# Mutations in a nanobody directed at a Sphingomonas LprI-like protein

Target, a Sphingomonas protein containing a lysozyme inhibitor LprI-like N-terminal domain: MSIIIATLLLTAADPCSGSTTRDVEQCLAVNLARADAVLNRYYTAAVARLTRDQELTALAKLRTSEREWIAYRDTECDAVYENWKGGTIRGAVSLSCRTALTKARTMAIWQNWLTYADTTPPILPKPQGER

Starting nanobody, numbered sequentially rather than by an antibody scheme: QVKLEESGGGLVQAGGSLRLSCAASGSISDIDVMGWFRQAPGKEREFVADIVILYSNTYYADSVKGRFTIYRDNYKNTVYLQMNSLKPEDTAVYYCNAVDEVLDLNYWGQGTQVTVSS

Modelled complex:
């Protein structure tokens, strides 16, 4: 379970390469904050849609799912951090873990709640997440 | 649409201070990141600092770290760049930038000149 983050395909304008370990972690923390902000916008749009459509049971389950997902993300990436606790890159690996899970969650919210079965355009564009 | 208006540039002696302001107007509720870039004559535009609006996380280019501080006014749609210990190398046109991460849109101000004399 090796994460080759610092060397693998950062050519797509990842600004976090080439810095000291602490500078890389600060840069990755900003990337996580940006990913969290985007997730919040998608989640809020999903809540608004379900509210507007009076899908109150689905809405309640979505709110519970999001709380449980936050706990999952934190626990999973804490475990990743502990697996790397002896290494200088442990902070970077943990932050990258959180960012990847956050982007994946944004995609899942979009797919499940912000699209239509027909040709109606999605409520928000497909996230620029995992490919 | 988002409009950005910079102010606060000027001429200052080395070691001096300036504060830049960037006021955002228009469809600003969806702006995720605001920041500053600069461009010296004959050089490429380079990143200076940014702030994530919702969480206030900040990031700085190595060349300005410890001397520059970016912050926002919670009640105004304004981001500031406090520039201390200015050097001749900081001479540039400073541009405000705002990013909508969902729509992948970048907005730019027209720039404000900062000149640091030795």

The site lay mainly on the target's helical surface from Asp23 to Tyr42, flanked by loop residues including Pro15, Leu124, Pro125 and Gln128. The nanobody's CDR2 covered the target's Val30, Ala33 and Ala37, while acidic side chains in CDR1 and CDR3 met the target's Arg41.

Every structure and every gain, loss or neutral result described here was computed rather than measured. Each step mutated the parent sequence, meaning the best nanobody so far.

## Leu103 to Lys and Asp104 to Leu

In CDR3, Leu103 rested on the target's Pro125, and Asp104 hydrogen-bonded to its Gln128. Mutating both made the modelled interface deteriorate sharply. No reliable pose emerged, perhaps because a nonpolar contact and a hydrogen bond were given up together.

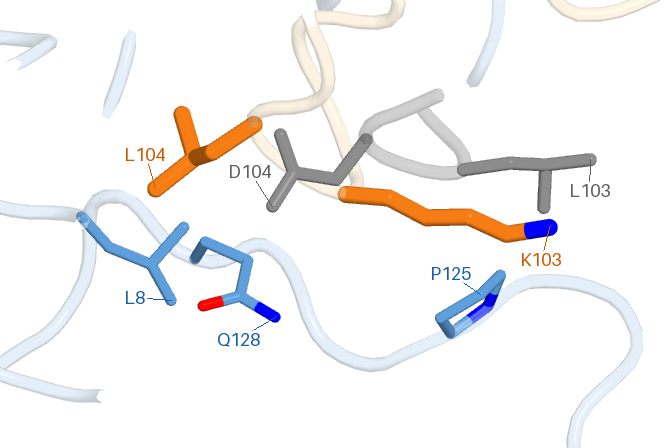
Leu103 to Lys and Asp104 to Leu near target Pro125 and Gln128, with old side chains gray, new ones orange and target residues blue. Dashes in these pictures mark polar contacts in a single prediction; the discussion ignores those that don't recur across predictions.

## Val52 to Asp and Tyr59 to His

Within CDR2, Val52 touched the target's Ala33 and Arg34, and Tyr59 covered its Gln26, Cys27 and Val30. The variant scored far below the parent sequence and could not be placed with confidence. Burying a carboxylate may have been costly, as may shrinking the aromatic ring.

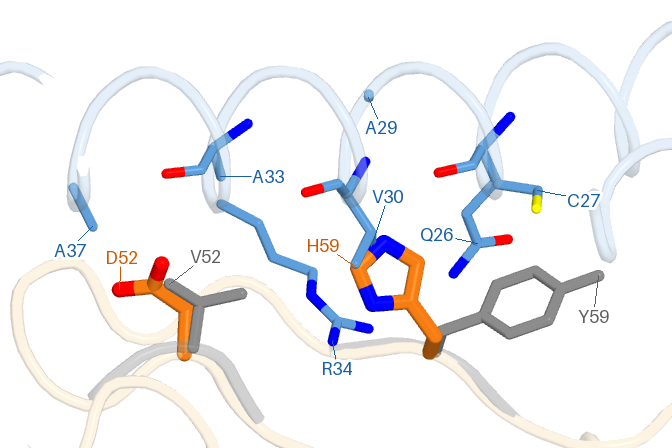
Val52 to Asp and Tyr59 to His, overlaid on the parent pose near target Gln26, Val30, Ala33 and Arg34.

## Asp32 to Asn, Tyr59 to Phe and Asp100 to Glu

Asp32 in CDR1 and Asp100 in CDR3 both formed salt bridges with the target's Arg41, while Tyr59 lay over its Val30. Predicted binding was greatly reduced, leaving the pose uncertain. These conservative mutations removed a charge, deleted a hydroxyl and lengthened an acid, and any could have been responsible.

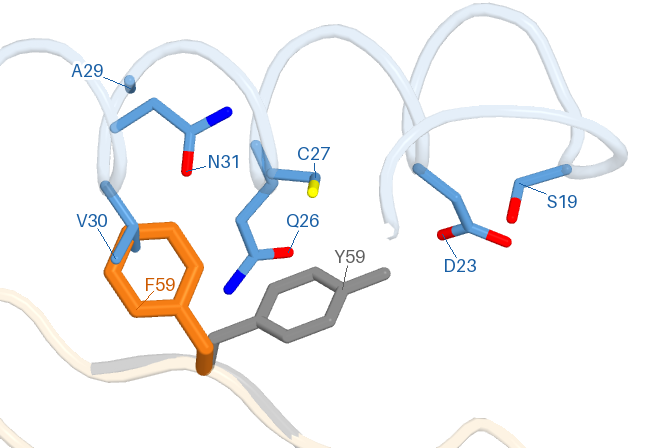
Tyr59 to Phe, overlaid on the parent pose near target Gln26, Cys27 and Val30.

## Asp100 to Val

This step changed only Asp100, a partner of the target's Arg41. The modelled interface deteriorated severely, and no dependable pose remained. Valine cannot pair with a guanidinium group, so the salt bridge was probably important.

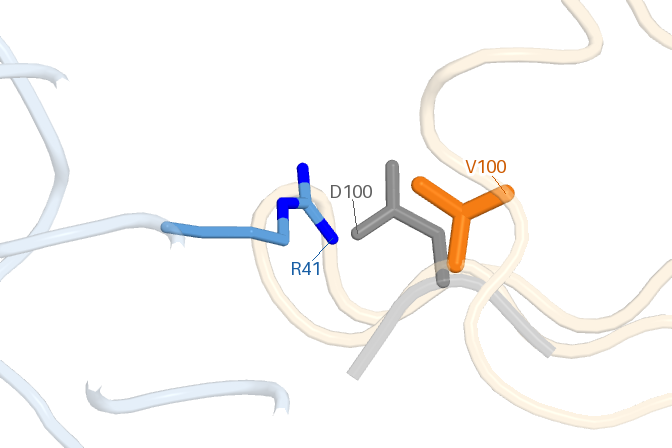
Asp100 to Val, overlaid on the parent pose beside target Arg41.

## Tyr55 to Arg, Asn57 to Leu and Glu101 to Asp

In CDR2, Tyr55 lay across the target's Ala33, Asp36 and Ala37, and Asn57 touched its Ala33. Glu101 in CDR3 paired with the target's Arg34 and contacted its Val38. The variant scored above the parent sequence and replaced it.

Arg55 formed a salt bridge with the target's Asp36, Leu57 spread over its Ala29, Val30 and Ala33, and Asp101 kept the bridge to its Arg34. The nanobody's Asp50 lost its own bridge to that arginine, and Leu54 left the target's Asn40. Leucine plausibly suited the nonpolar patch, although this step could not separate the contributions.

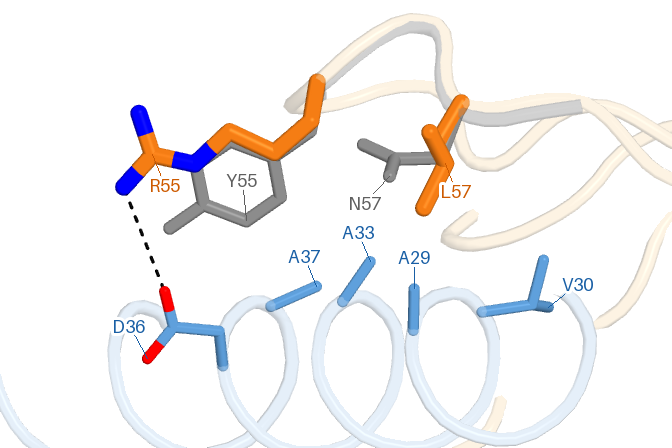
Asn57 to Leu and Tyr55 to Arg near target Ala29, Val30, Ala33 and Asp36.

## Val52 to Ile

Isoleucine added a carbon to Val52, which sat against the target's Ala33 and Arg34. Predicted binding fell steeply. The model offered no trustworthy arrangement, possibly because space against the helix was limited.

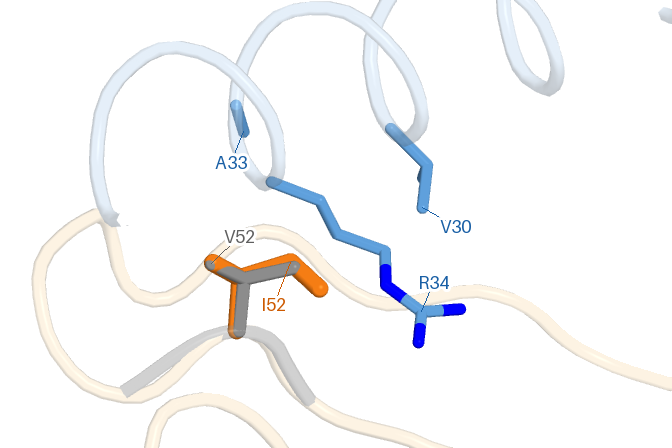
Val52 to Ile, overlaid on the parent pose near target Val30, Ala33 and Arg34.

## Arg55 to Tyr and Leu103 to Phe

Arg55 was paired with the target's Asp36, and Leu103 touched its Pro125. With aromatic residues at both positions, the modelled interface improved, and both mutations were carried forward.

Tyr55 again covered the target's Ala33, Asp36 and Ala37, now hydrogen-bonding to its Asp36 and Asn40. Phe103 reached the target's Leu124 as well as Pro125. Leu54 regained the target's Asn40, and Asp101 picked up its Val38. Broader packing probably outweighed the lost salt bridge, though neither ring was tested alone.

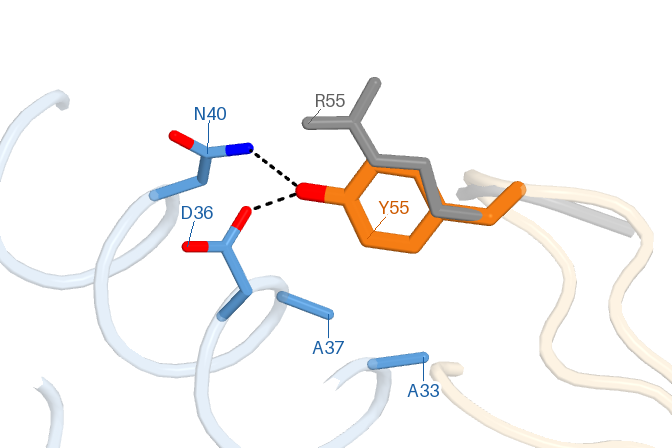
Arg55 to Tyr near target Ala33, Asp36, Ala37 and Asn40.

## Asp100 to Glu and Val102 to Phe

Asp100 engaged the target's Arg41, and Val102 nestled among its Val38, Arg41, Tyr42 and Pro125. Enlarging both gave a design that scored far below the parent sequence and lacked a credible pose. The ring may have overfilled the hollow, or the longer acid may have been misaligned.

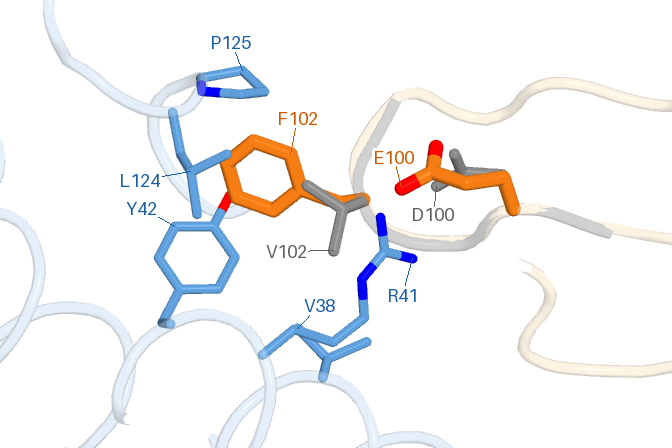
Asp100 to Glu and Val102 to Phe, overlaid on the parent pose near target Val38, Arg41, Tyr42 and Pro125.

## Val52 to Ile, with Tyr55 and Phe103 present

In this parent sequence, Val52 touched only the target's Ala33. Predicted binding was reduced by the mutation. Ile52 added contacts with the target's Val30 and Arg34, but Tyr55 lost its contact with target Ala37 and Leu57 with target Ala29. The extra bulk apparently unsettled its CDR2 neighbours.

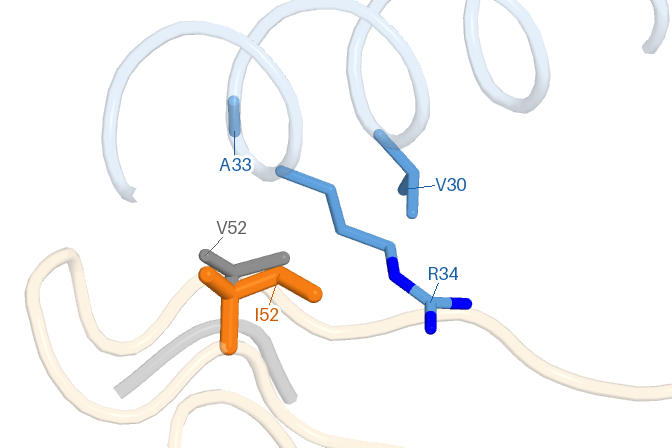
Val52 to Ile near target Val30, Ala33 and Arg34.

## Leu54 to Ile, Asp101 to Trp and Val102 to Phe

Leu54 in CDR2 contacted the target's Ala37 and Asn40, Asp101 paired with its Arg34, and Val102 occupied the hollow beside its Tyr42. A large deterioration of the modelled interface followed, with no convincing pose. Losing the charge and introducing adjacent large rings were likely causes, but the Leu54 mutation could not be excluded.

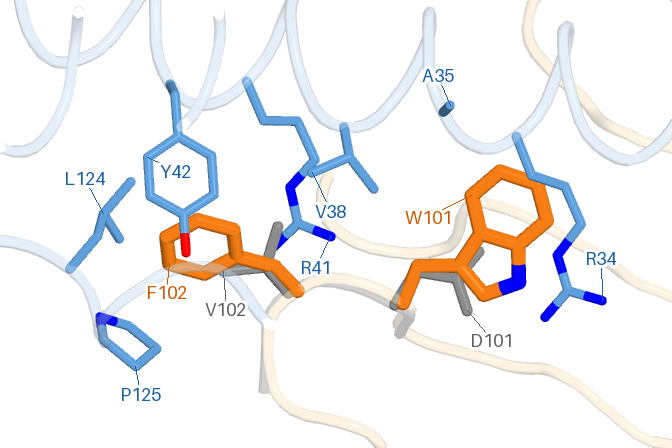
Asp101 to Trp and Val102 to Phe, overlaid on the parent pose near target Arg34, Val38 and Tyr42.

## Asp101 to Glu

This step restored the starting residue in place of Asp101, which bridged to the target's Arg34 and touched its Val38. The variant scored below the parent sequence. Glu101 kept the salt bridge and lay along the arginine, but lost the valine contact. The shorter, less flexible aspartate may have held its charge in place at lower cost.

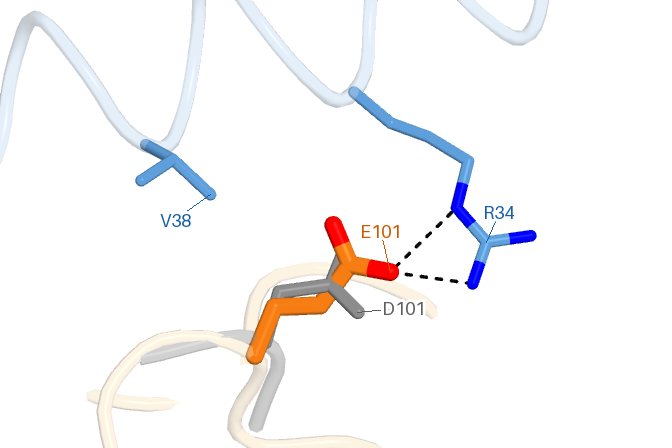
Asp101 to Glu beside target Arg34 and Val38.

## Val52 to Ile and Asp101 to Glu

Val52, on the target's Ala33, and Asp101, on its Arg34 and Val38, were lengthened together. Predicted binding was strongly reduced. Ile52 again reached the target's Val30 and Arg34, and Glu101 retained both partners. However, Leu57 lost the target's Ala29, and Thr58 lost a backbone hydrogen bond to its Gln26. The separate penalties seemed to accumulate.

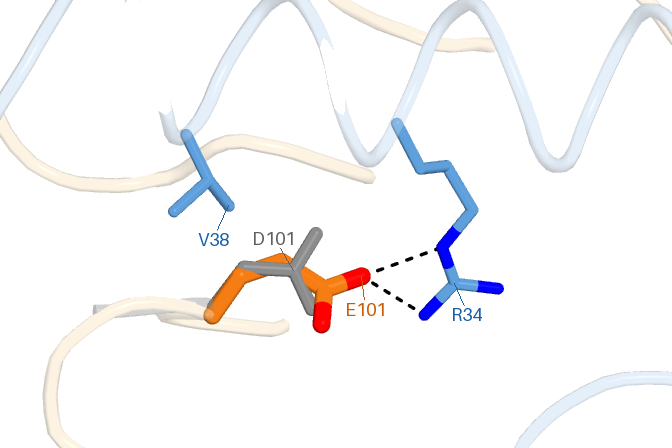
Asp101 to Glu beside target Arg34 and Val38, with the parent nanobody overlaid on the new pose.

## Asp50 to Leu

Asp50 in CDR2, once paired with the target's Arg34, no longer had a steady partner. With leucine there, predicted binding was improved, and the variant became the parent sequence. Leu50 met the target's Val30, while framework Phe47 and CDR2 Tyr59 gained contact with its Pro15. Replacing an unpaired charge beside a nonpolar surface probably reduced the cost of excluding water.

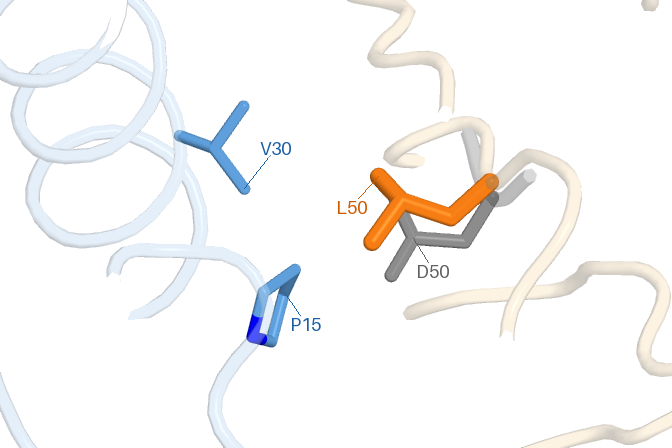
Asp50 to Leu near target Pro15 and Val30.

## Leu57 to Asn and Asp101 to Glu

Leu57 covered the target's Ala29 and Val30, and Asp101 paired with its Arg34. When both reverted to their starting residues, the modelled interface deteriorated.

Asn57 touched only the target's Ala33. Glu101 bridged to the target's Arg34 and Arg131 and touched its Val38, but Tyr55 lost its hold on target Ala33 and Asp36. The added salt bridge evidently did not compensate. Because Glu101 had been unfavourable alone, the share due to Asn57 remained unclear.

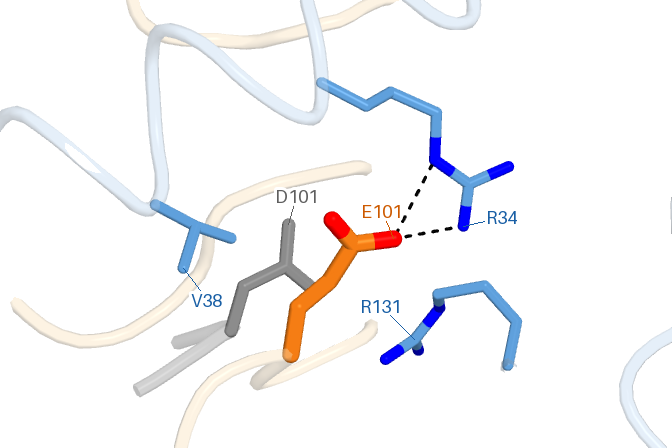
Asp101 to Glu near target Arg34, Val38 and Arg131.

## Thr58 to Gly

Thr58 in CDR2 hydrogen-bonded through its backbone to the target's Gln26. Predicted binding was essentially unchanged, and the parent sequence was retained. Gly58 only grazed the target's Gln26 and Val30, while Phe47 lost target Pro15 and Leu50 lost target Val30. The contacts did not explain why these losses cost so little.

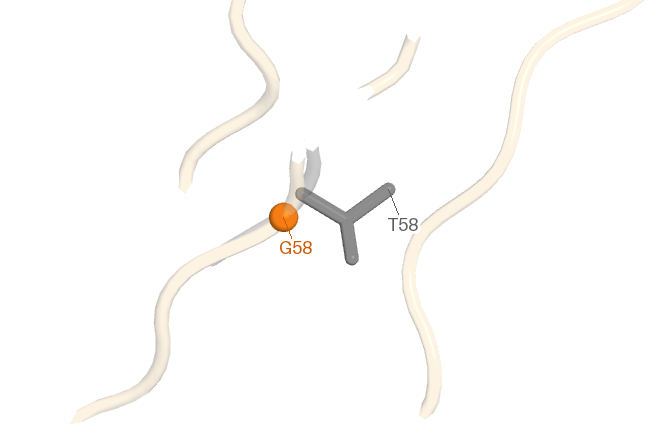
Thr58 to Gly, with no target residue close enough to be drawn.

## Val33 to Glu and Tyr55 to Thr

Val33 in CDR1 leaned on the target's Arg34, while Tyr55 covered its Ala33, Asp36 and Ala37 and hydrogen-bonded to the aspartate. This variant scored far below the parent sequence.

Glu33 gained a salt bridge to the target's Arg34, and Asp30 settled against its Arg41, but Thr55 merely brushed its Ala33. The contacts of Phe47 and Leu50 also disappeared. Losing the ring was a plausible cause, although the new acid may have contributed.

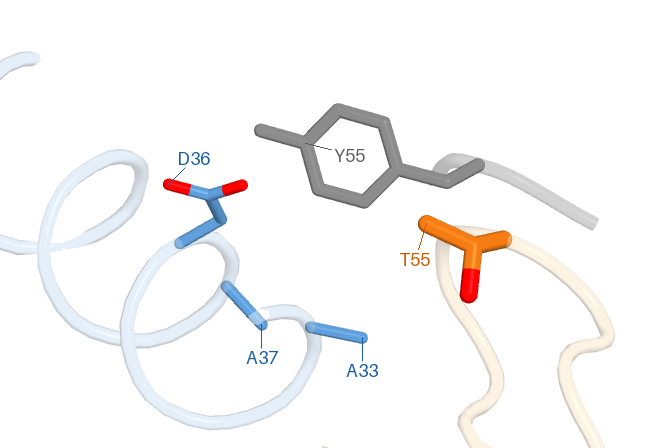
Tyr55 to Thr near target Ala33, Asp36 and Ala37.

## The resulting design and the preferences of the site

Best nanobody overall: QVKLEESGGGLVQAGGSLRLSCAASGSISDIDVMGWFRQAPGKEREFVALIVILYSLTYYADSVKGRFTIYRDNYKNTVYLQMNSLKPEDTAVYYCNAVDDVFDLNYWGQGTQVTVSS

It carried Asp50 to Leu, Asn57 to Leu, Glu101 to Asp and Leu103 to Phe. It scored far above the starting sequence, and its interface was predicted with confidence.

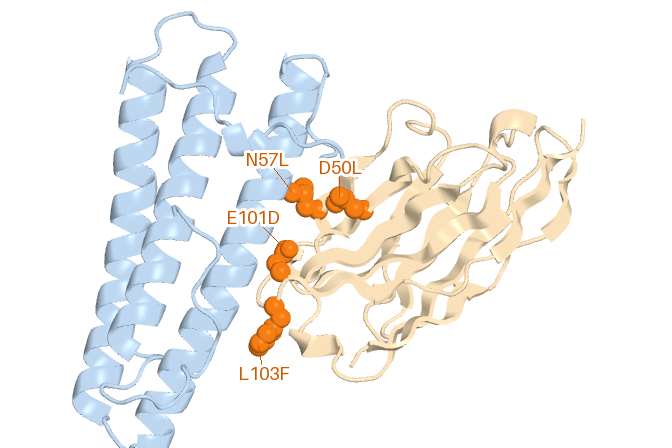
The final complex, with the target pale blue, the nanobody pale orange and side chains differing from the start as orange spheres.

The predictions favoured short acids facing the target's arginines: Asp30, Asp32 and Asp100 at Arg41, and Asp101 at Arg34. For the helical patch of target Ala29, Val30, Ala33 and Ala37, they favoured nonpolar cover from Leu50, a compact Val52 and Leu57, with Tyr55 and Tyr59 alongside. The best designs also placed Val102 in the hollow by target Tyr42, and Phe103 on target Leu124 and Pro125. Support was most direct for Leu50, Val52, Asp100 and Asp101, each of which was tested alone.

The predictions argued against removing the charge at nanobody position 100, lengthening residues 52 or 101, and leaving an unpaired acid at 50. Less certainly, they disfavoured a large ring at 102 or a small residue at 55. Added salt bridges did not rescue variants that lost packing along the helix.